Engineer: How does a nanobody grip helices that mix hydrophobic and charged side chains, next to an acidic tail? That is the problem at this site on a bacterial nucleotidyltransferase substrate binding protein of the HI0074 family.

The target is: MIDPIPRWAYRFDNYHRALILLEEAINLDRPLSQLEKEGLIQRFEYTMELAWKTLKDYLESEGLVLEPITPRTIIRSAFEARIIHQGDTWQQALDARNRMAHTYNLATFERVLTEIRDHYFTAFKELDEFLAPRRLEIDPP

The starting nanobody, numbered sequentially rather than by an antibody scheme, is: QVQLQESGGGLVQAGGSLRLSCAASGSLDRHFLMGWYRQAPGKQREFVAISSAIYTGYAGSVKGRFTISRDNAKNTVYLQMNSLEPEDTAVYYCNVLTVASNYWGQGTQVTVSA

The two are predicted to dock like this:
């Protein structure tokens, strides 16, 4: 059985949906409750996971052999392939995700929220802008 | 199912302007992407512009001259084409990507005379 839709395209569709949900949380017109801030962080973490997995599948579909397969090496490879342009920002986003996985403290939490708004969301949007035209050109089976 | 209807193509002199419309019928979710592609005779179909809920994007050859916009209430995307050049002559296609599939319109001819 052959699926003419490549795997990176399915992951991109999920990434795009996650990115829109993250944008909605970022753009709430009011101060966020603590629960809402936790939700925003969870949306950031999910979007970051989909980003590097989509990049992995895309790079493989372009014929690249990826070793080792880690989020950090995938991001580096995507930068070298000129798919993403803000390499340092992406590595910082991965570092932020890893920090938030272990513990919350108020100062770290607020700093990450600011970094998402000011830096990481824009990087995620640029990836979406790169992939979306390529996704739309894939005809249905 | 989604059905697309393009309109607004035609013949225009170099330097002129046209506005293309693509109206989608059927059920669209808020995550859909809409875009414009074009194909000149003997050439591969190429990307022109894309609109999502959160950004727009353009091919380098049209950036600064073309503007995509969307009216979510009407499920319609527009392509305002200014400073048209003969190289812009092509059939312009609307494309919509939904969670279910992507859909293409029938195309509308744009011809730019010298």
């Amino acid at each position: 059985m052959i699926d003419p839709i490549p795997r990176w395209a399915y992951r991109f569709d999920n990434y795009h949906r996650a990115l829109i949900l993250l944008e909605e949380a970022i753009n709430l017109d009011r101060p966020l409750s603590q629960l809402e801030k936790e939700g925003l962080i969870q949306r950031f973490e999910y979007t970051m996971e989909l980003a590097w997995k989509t990049l992995k599948d895309y790079l493989e579909s372009e014929g690249l052999v990826l070793e080792p397969i880690t989020p950090r090496t995938i991001i580096r490879s995507a930068f070298e392939a000129r798919i993403i342009h803000q390499g340092d920002t992406w590595q910082q986003a991965l570092d932020a995700r890893n920090r938030m996985a272990h513990t919350y403290n108020l100062a770290t939490f607020e700093r990450v929220l600011t970094e998402i708004r000011d830096h990481y969301f824009t990087a995620f949007k640029e990836l979406d802008e790169f992939l979306a035209p390529r996704r739309l050109e894939i005809d249905p089976p | 199912q989604v059905q697309l209807q393009e309109s607004g193509g035609g013949l225009v002199q170099a330097g002129g302007s046209l506005r293309l419309s693509c109206a989608a019928s059927g059920s669209l979710d808020r995550h859909f992407l809409m875009g414009w592609y074009r194909q000149a005779p003997g050439k591969q179909r190429e990307f022109v512009a894309i609109s999502s809920a959160i950004y727009t994007g353009y091919a380098g050859s049209v950036k600064g001259r073309f503007t995509i916009s969307r009216d979510n209430a009407k499920n319609t995307v527009y392509l305002q084409m200014n400073s048209l050049e003969p190289e812009d002559t092509a059939v312009y296609y609307c494309n919509v990507l939904t969670v279910a599939s992507n859909y293409w319109g029938q195309g509308t001819q744009v011809t730019v005379s010298a």

Analyst: All structures and binding changes here are computed, not measured in a lab. Mutations belong to the binder, and each trial is compared with the current lead, initially the starting design.

Engineer: What do A53→R and Y55→N do in CDR2?

Analyst: The predicted effect is strongly negative, with no reliable pose. A53 only grazes target I20, while Y55 lies against target K125, D128 and E129 and hydrogen-bonds to D128. Losing that ring may matter, but the arginine could also contribute.

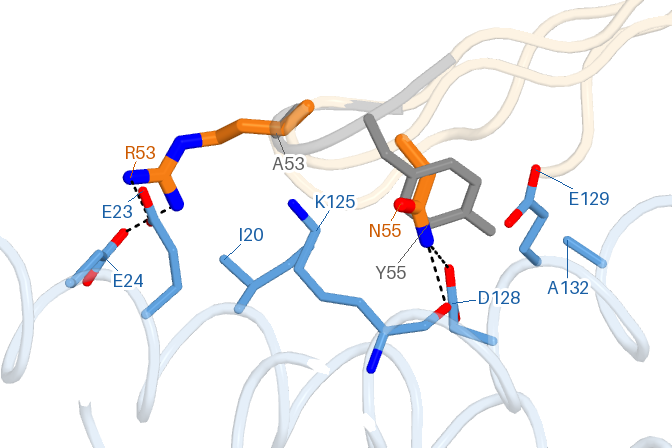
A53→R and Y55→N near target I20, K125, D128 and E129, with old side chains gray, new ones orange and target residues blue. In every panel, a dashed line is a polar contact in that particular model; the text goes by what most predictions agree on, which may be fewer bonds.

Engineer: And L33→R in CDR1 with L97→V in CDR3?

Analyst: Their predicted effect is sharply negative, and the placement becomes uncertain. L33 touches target F12, H16, A132 and L136, and L97 touches R135 and L136. Burying a charge or shortening a hydrophobic side chain could each disturb this patch.

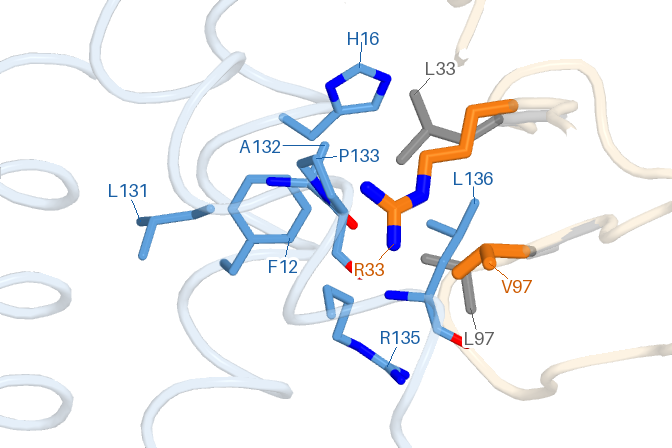
L33→R and L97→V, overlaid on the earlier pose, near target F12, H16, R135 and L136.

Engineer: What about G35→D in CDR1 with S101→T in CDR3?

Analyst: The pair has a large negative predicted effect and yields no dependable complex. G35 just brushes target L136, as S101 does P140. A carboxylate beside leucine seems unfavorable, though the mutations aren't separated.

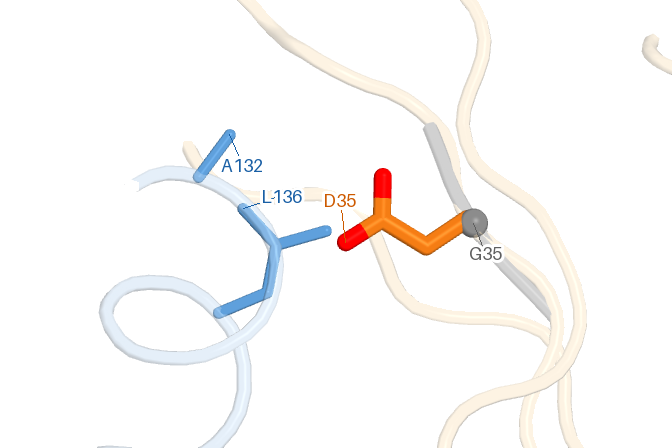
G35→D, overlaid on the earlier pose, near target A132 and L136.

Engineer: How does Y55→H fare alone?

Analyst: The predicted effect is very negative, leaving the pose unresolved. Histidine is aromatic but shorter, and probably cannot reproduce tyrosine's packing and hydrogen bonds at target D128.

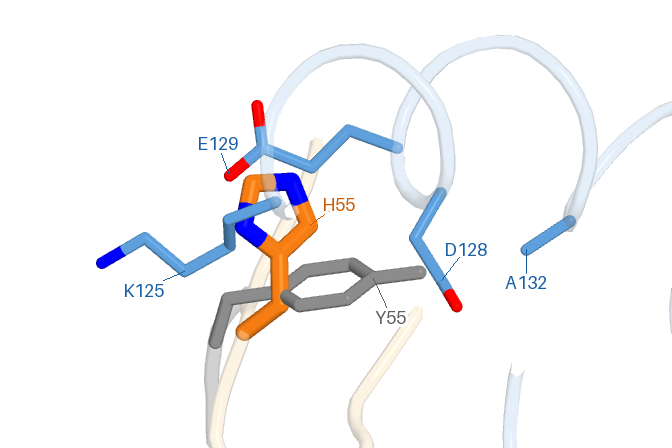
Y55→H, overlaid on the earlier pose, near target K125, D128 and E129.

Engineer: What follows from L33→I with A100→G in CDR3?

Analyst: The predicted effect is positive, and this becomes the current lead. I33 keeps target F12, H16 and L136 but gives up A132. A100 has no stable contact, whereas G100 makes a backbone hydrogen bond to target R135, perhaps through glycine's flexibility. Neither mutation can take sole credit.

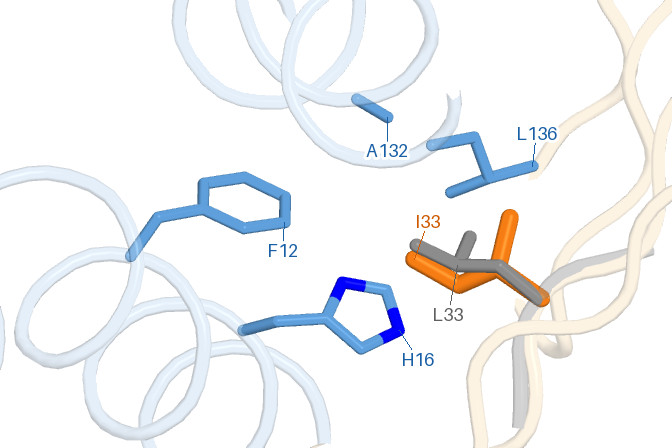
L33→I near target F12, H16, A132 and L136.

Engineer: And I33→T?

Analyst: That has a strongly negative predicted effect. Threonine hydrogen-bonds to target H16 but loses F12 and L136, and binder H31 loses its backbone bond to H16. New contacts, including a salt bridge from binder D29 to target R17, don't compensate. Position 33 appears to need hydrophobic bulk.

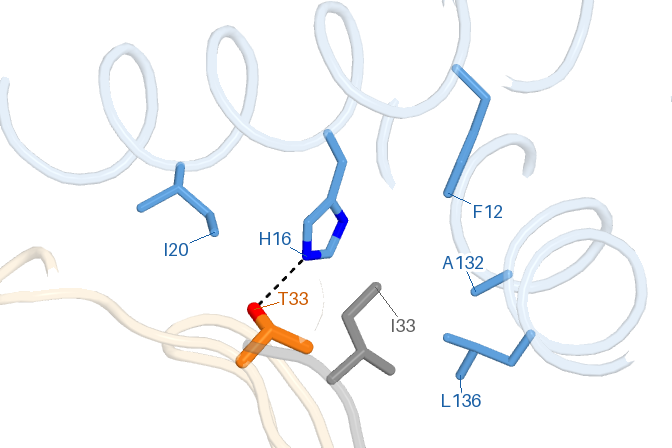
I33→T near target F12, H16 and L136.

Engineer: What does I54→H do in CDR2?

Analyst: The predicted effect is heavily negative, with no trustworthy placement. I54 rests on target L19, I20 and E23, a largely aliphatic surface that probably suits a polar ring poorly.

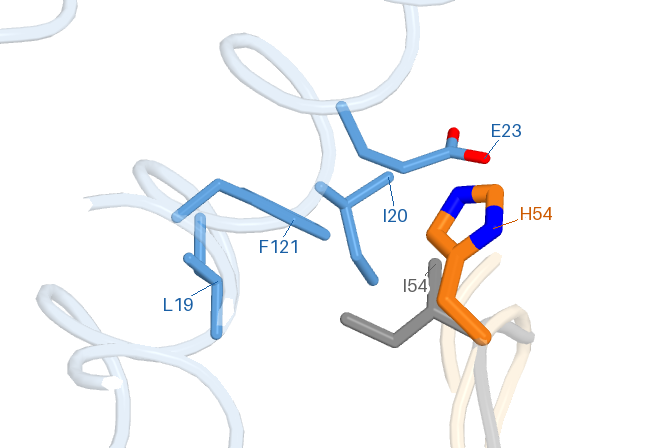
I54→H, overlaid on the earlier pose, near target L19, I20 and E23.

Engineer: How about N95→W in CDR3?

Analyst: It brings a large negative predicted effect. N95 hydrogen-bonds to the backbone of target L136, while tryptophan only packs against L136 and D139. Despite gains elsewhere, binder G100, N102 and W104 lose hydrogen bonds to target R135, L136 and D139, respectively. The bulky ring may disturb the fit along the tail.

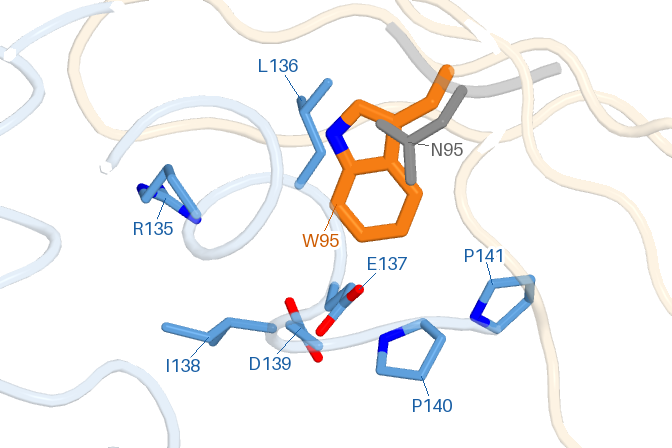
N95→W near target R135, L136 and D139.

Engineer: What about A53→Y with I54→Y?

Analyst: Together their predicted effect is steeply negative, and no convincing pose emerges. Adjacent rings may crowd the surface around target L19 and I20, where alanine and isoleucine fit, but their separate effects are unknown.

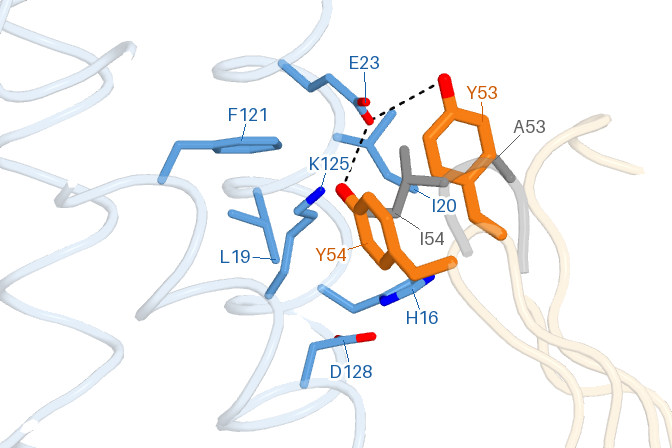
A53→Y and I54→Y near target L19, I20 and E23.

Engineer: And N95→D?

Analyst: Again the predicted effect is strongly negative. The pose shifts, and D95 holds no lasting target contact. Aspartate matches asparagine's size but cannot donate a side-chain hydrogen bond, plausibly what the backbone of target L136 needs.

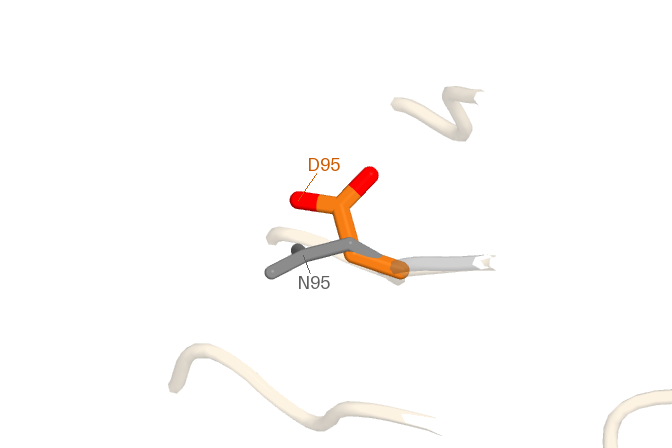
N95→D, with the old binder overlaid on the new pose and no target residue close enough to draw.

Engineer: What happens with G35→K?

Analyst: The predicted effect is severely negative, without a reliable complex. Together with the aspartate trial, this suggests little tolerance for bulk or charge where glycine skims target L136.

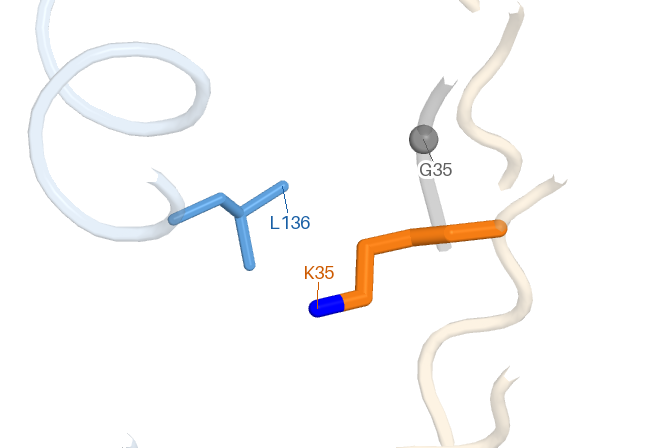
G35→K near target L136.

Engineer: What about D29→E in CDR1 with G100→D?

Analyst: Their predicted effect is very negative, leaving the arrangement uncertain. D29 has no steady contact in the current lead, while G100 bonds to target R135. Aspartate may restrict that backbone geometry, though E29 cannot be excluded.

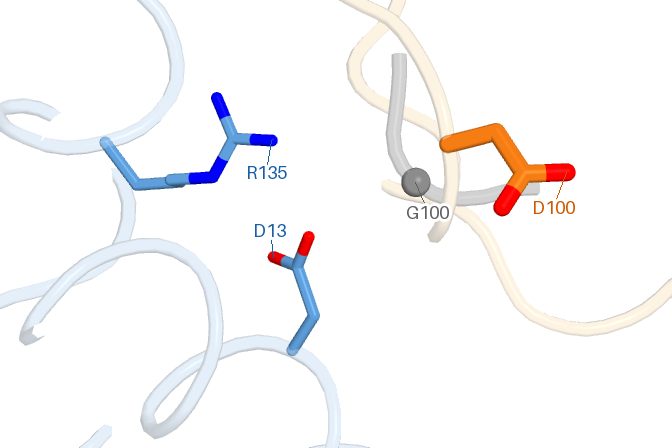
G100→D, overlaid on the earlier pose, near target D13 and R135.

Engineer: And R30→M in CDR1 with N102→E in CDR3?

Analyst: A large negative effect is predicted, with no settled pose. Methionine cannot keep R30's salt bridge to target E24. N102 bonds to the backbone of target L136 and I138, and glutamate would bring negative charge toward the acidic tail. Either could be responsible.

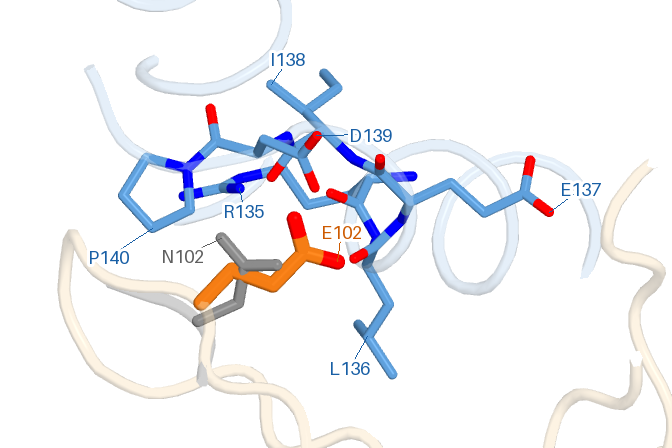
N102→E, overlaid on the earlier pose, near target L136, I138 and D139.

Engineer: How do I54→R and S101→T fare?

Analyst: The predicted effect is strongly negative, and the placement is unreliable. S101 now only grazes target R135. Arginine might reach target E23 but replaces a hydrophobic partner for L19 and I20. That fits the other results at 54, although T101 isn't isolated.

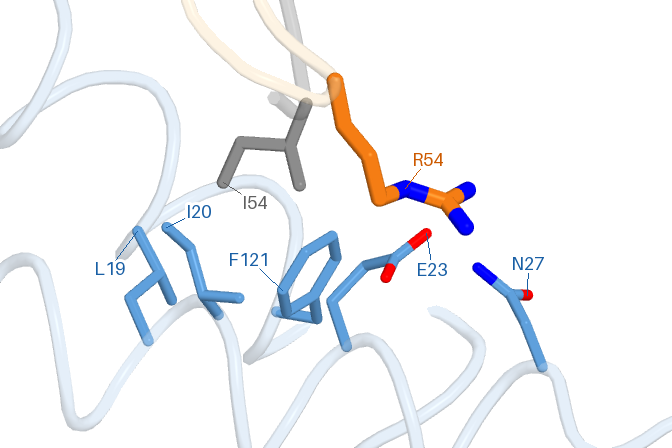
I54→R, overlaid on the earlier pose, near target L19, I20 and E23.

Engineer: What does N102→S do?

Analyst: Its predicted effect is positive, so it joins the current lead. Serine keeps the hydrogen bonds to the backbone of target L136 and I138 while dropping the contact with P140, and binder R45 gains a salt bridge to target E137. The smaller side chain may let the tail settle better.

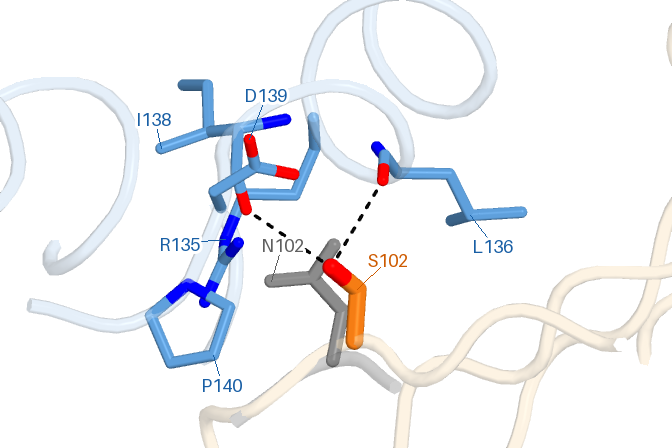
N102→S near target L136, I138 and P140.

Engineer: And S52→P in CDR2?

Analyst: The predicted effect is sharply negative. Proline packs against target H16, which serine only brushes, and binder Y55 gains a bond to the backbone of target E129. But binder H31 loses its bond to H16, and R45 its bridge to E137. Proline's rigidity may distort the fit.

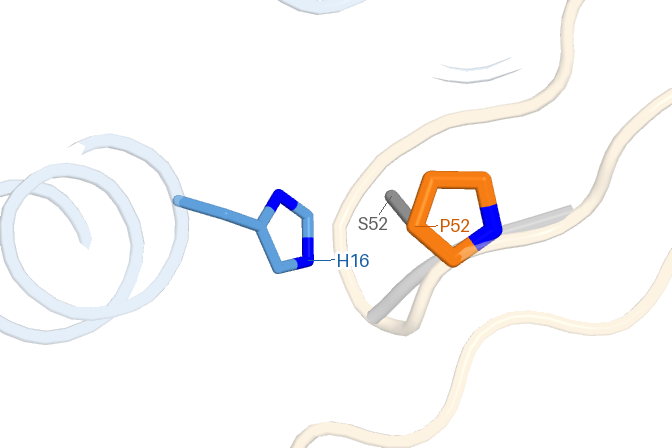
S52→P near target H16.

Engineer: What about G100→Y?

Analyst: It has a large negative predicted effect. The bond to target R135 disappears, and tyrosine finds no stable partner. Binder R45 also loses its bridge to target E137, and S102 its bond to L136. This turn seems to favor glycine.

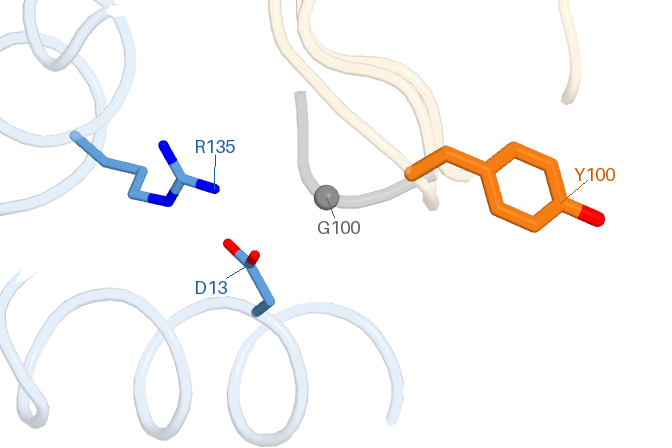
G100→Y near target D13 and R135.

Engineer: How does H31→F fare in CDR1?

Analyst: The predicted effect is positive, making this the current lead. Phenylalanine keeps the backbone bond to target H16 and the packing on R17 and I20, and also reaches L21. A less polar ring probably suits those aliphatic surfaces.

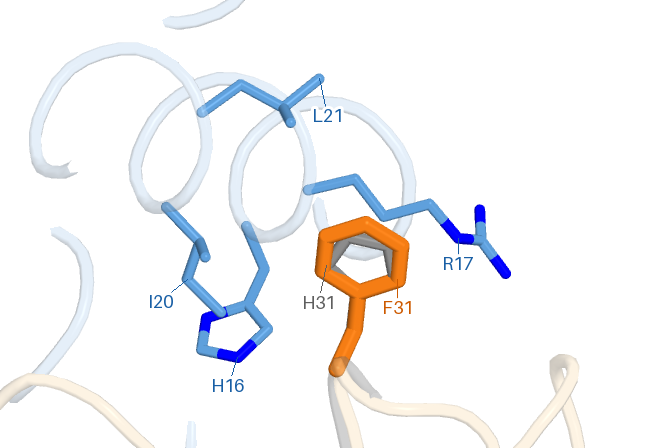
H31→F near target H16, R17, I20 and L21.

Engineer: Which design comes out best overall?

Analyst: The one carrying H31→F, L33→I, A100→G and N102→S. Its predicted effect relative to the start is strongly positive, and its interface is modelled with confidence.

Its sequence is: QVQLQESGGGLVQAGGSLRLSCAASGSLDRFFIMGWYRQAPGKQREFVAISSAIYTGYAGSVKGRFTISRDNAKNTVYLQMNSLEPEDTAVYYCNVLTVGSSYWGQGTQVTVSA

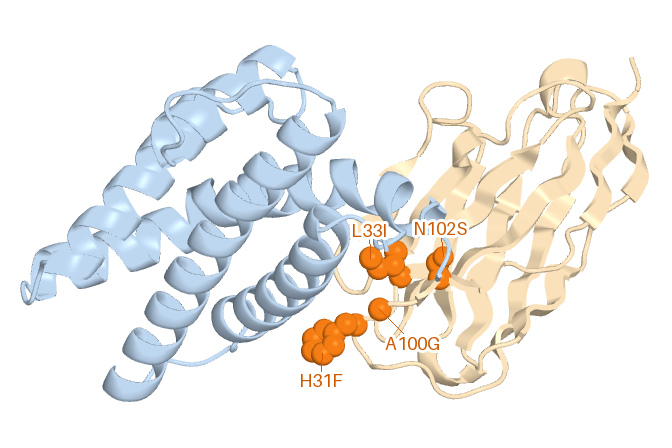
The final complex, with the target pale blue, the binder pale orange and side chains that differ from the start as orange spheres.

Engineer: So what does this target want from a binder?

Analyst: The predictions favor hydrophobic side chains on the helices: binder F31 on target I20 and L21, I33 on F12 and L136, and I54 on L19 and I20, with Y55 packing and hydrogen-bonding at D128. Along target R135 to I138, they favor hydrogen bonds from the neutral donors N95 and S102 and the flexible G100. Binder Y37, F47, I50, L97 and W104 add packing, while R30 and R45 pair with target E24 and E137, though none of these is tested alone. The predictions argue against polar replacements at binder 33 and 54, smaller residues at 55, proline at 52, and bulk or charge at 35, 95 and 100.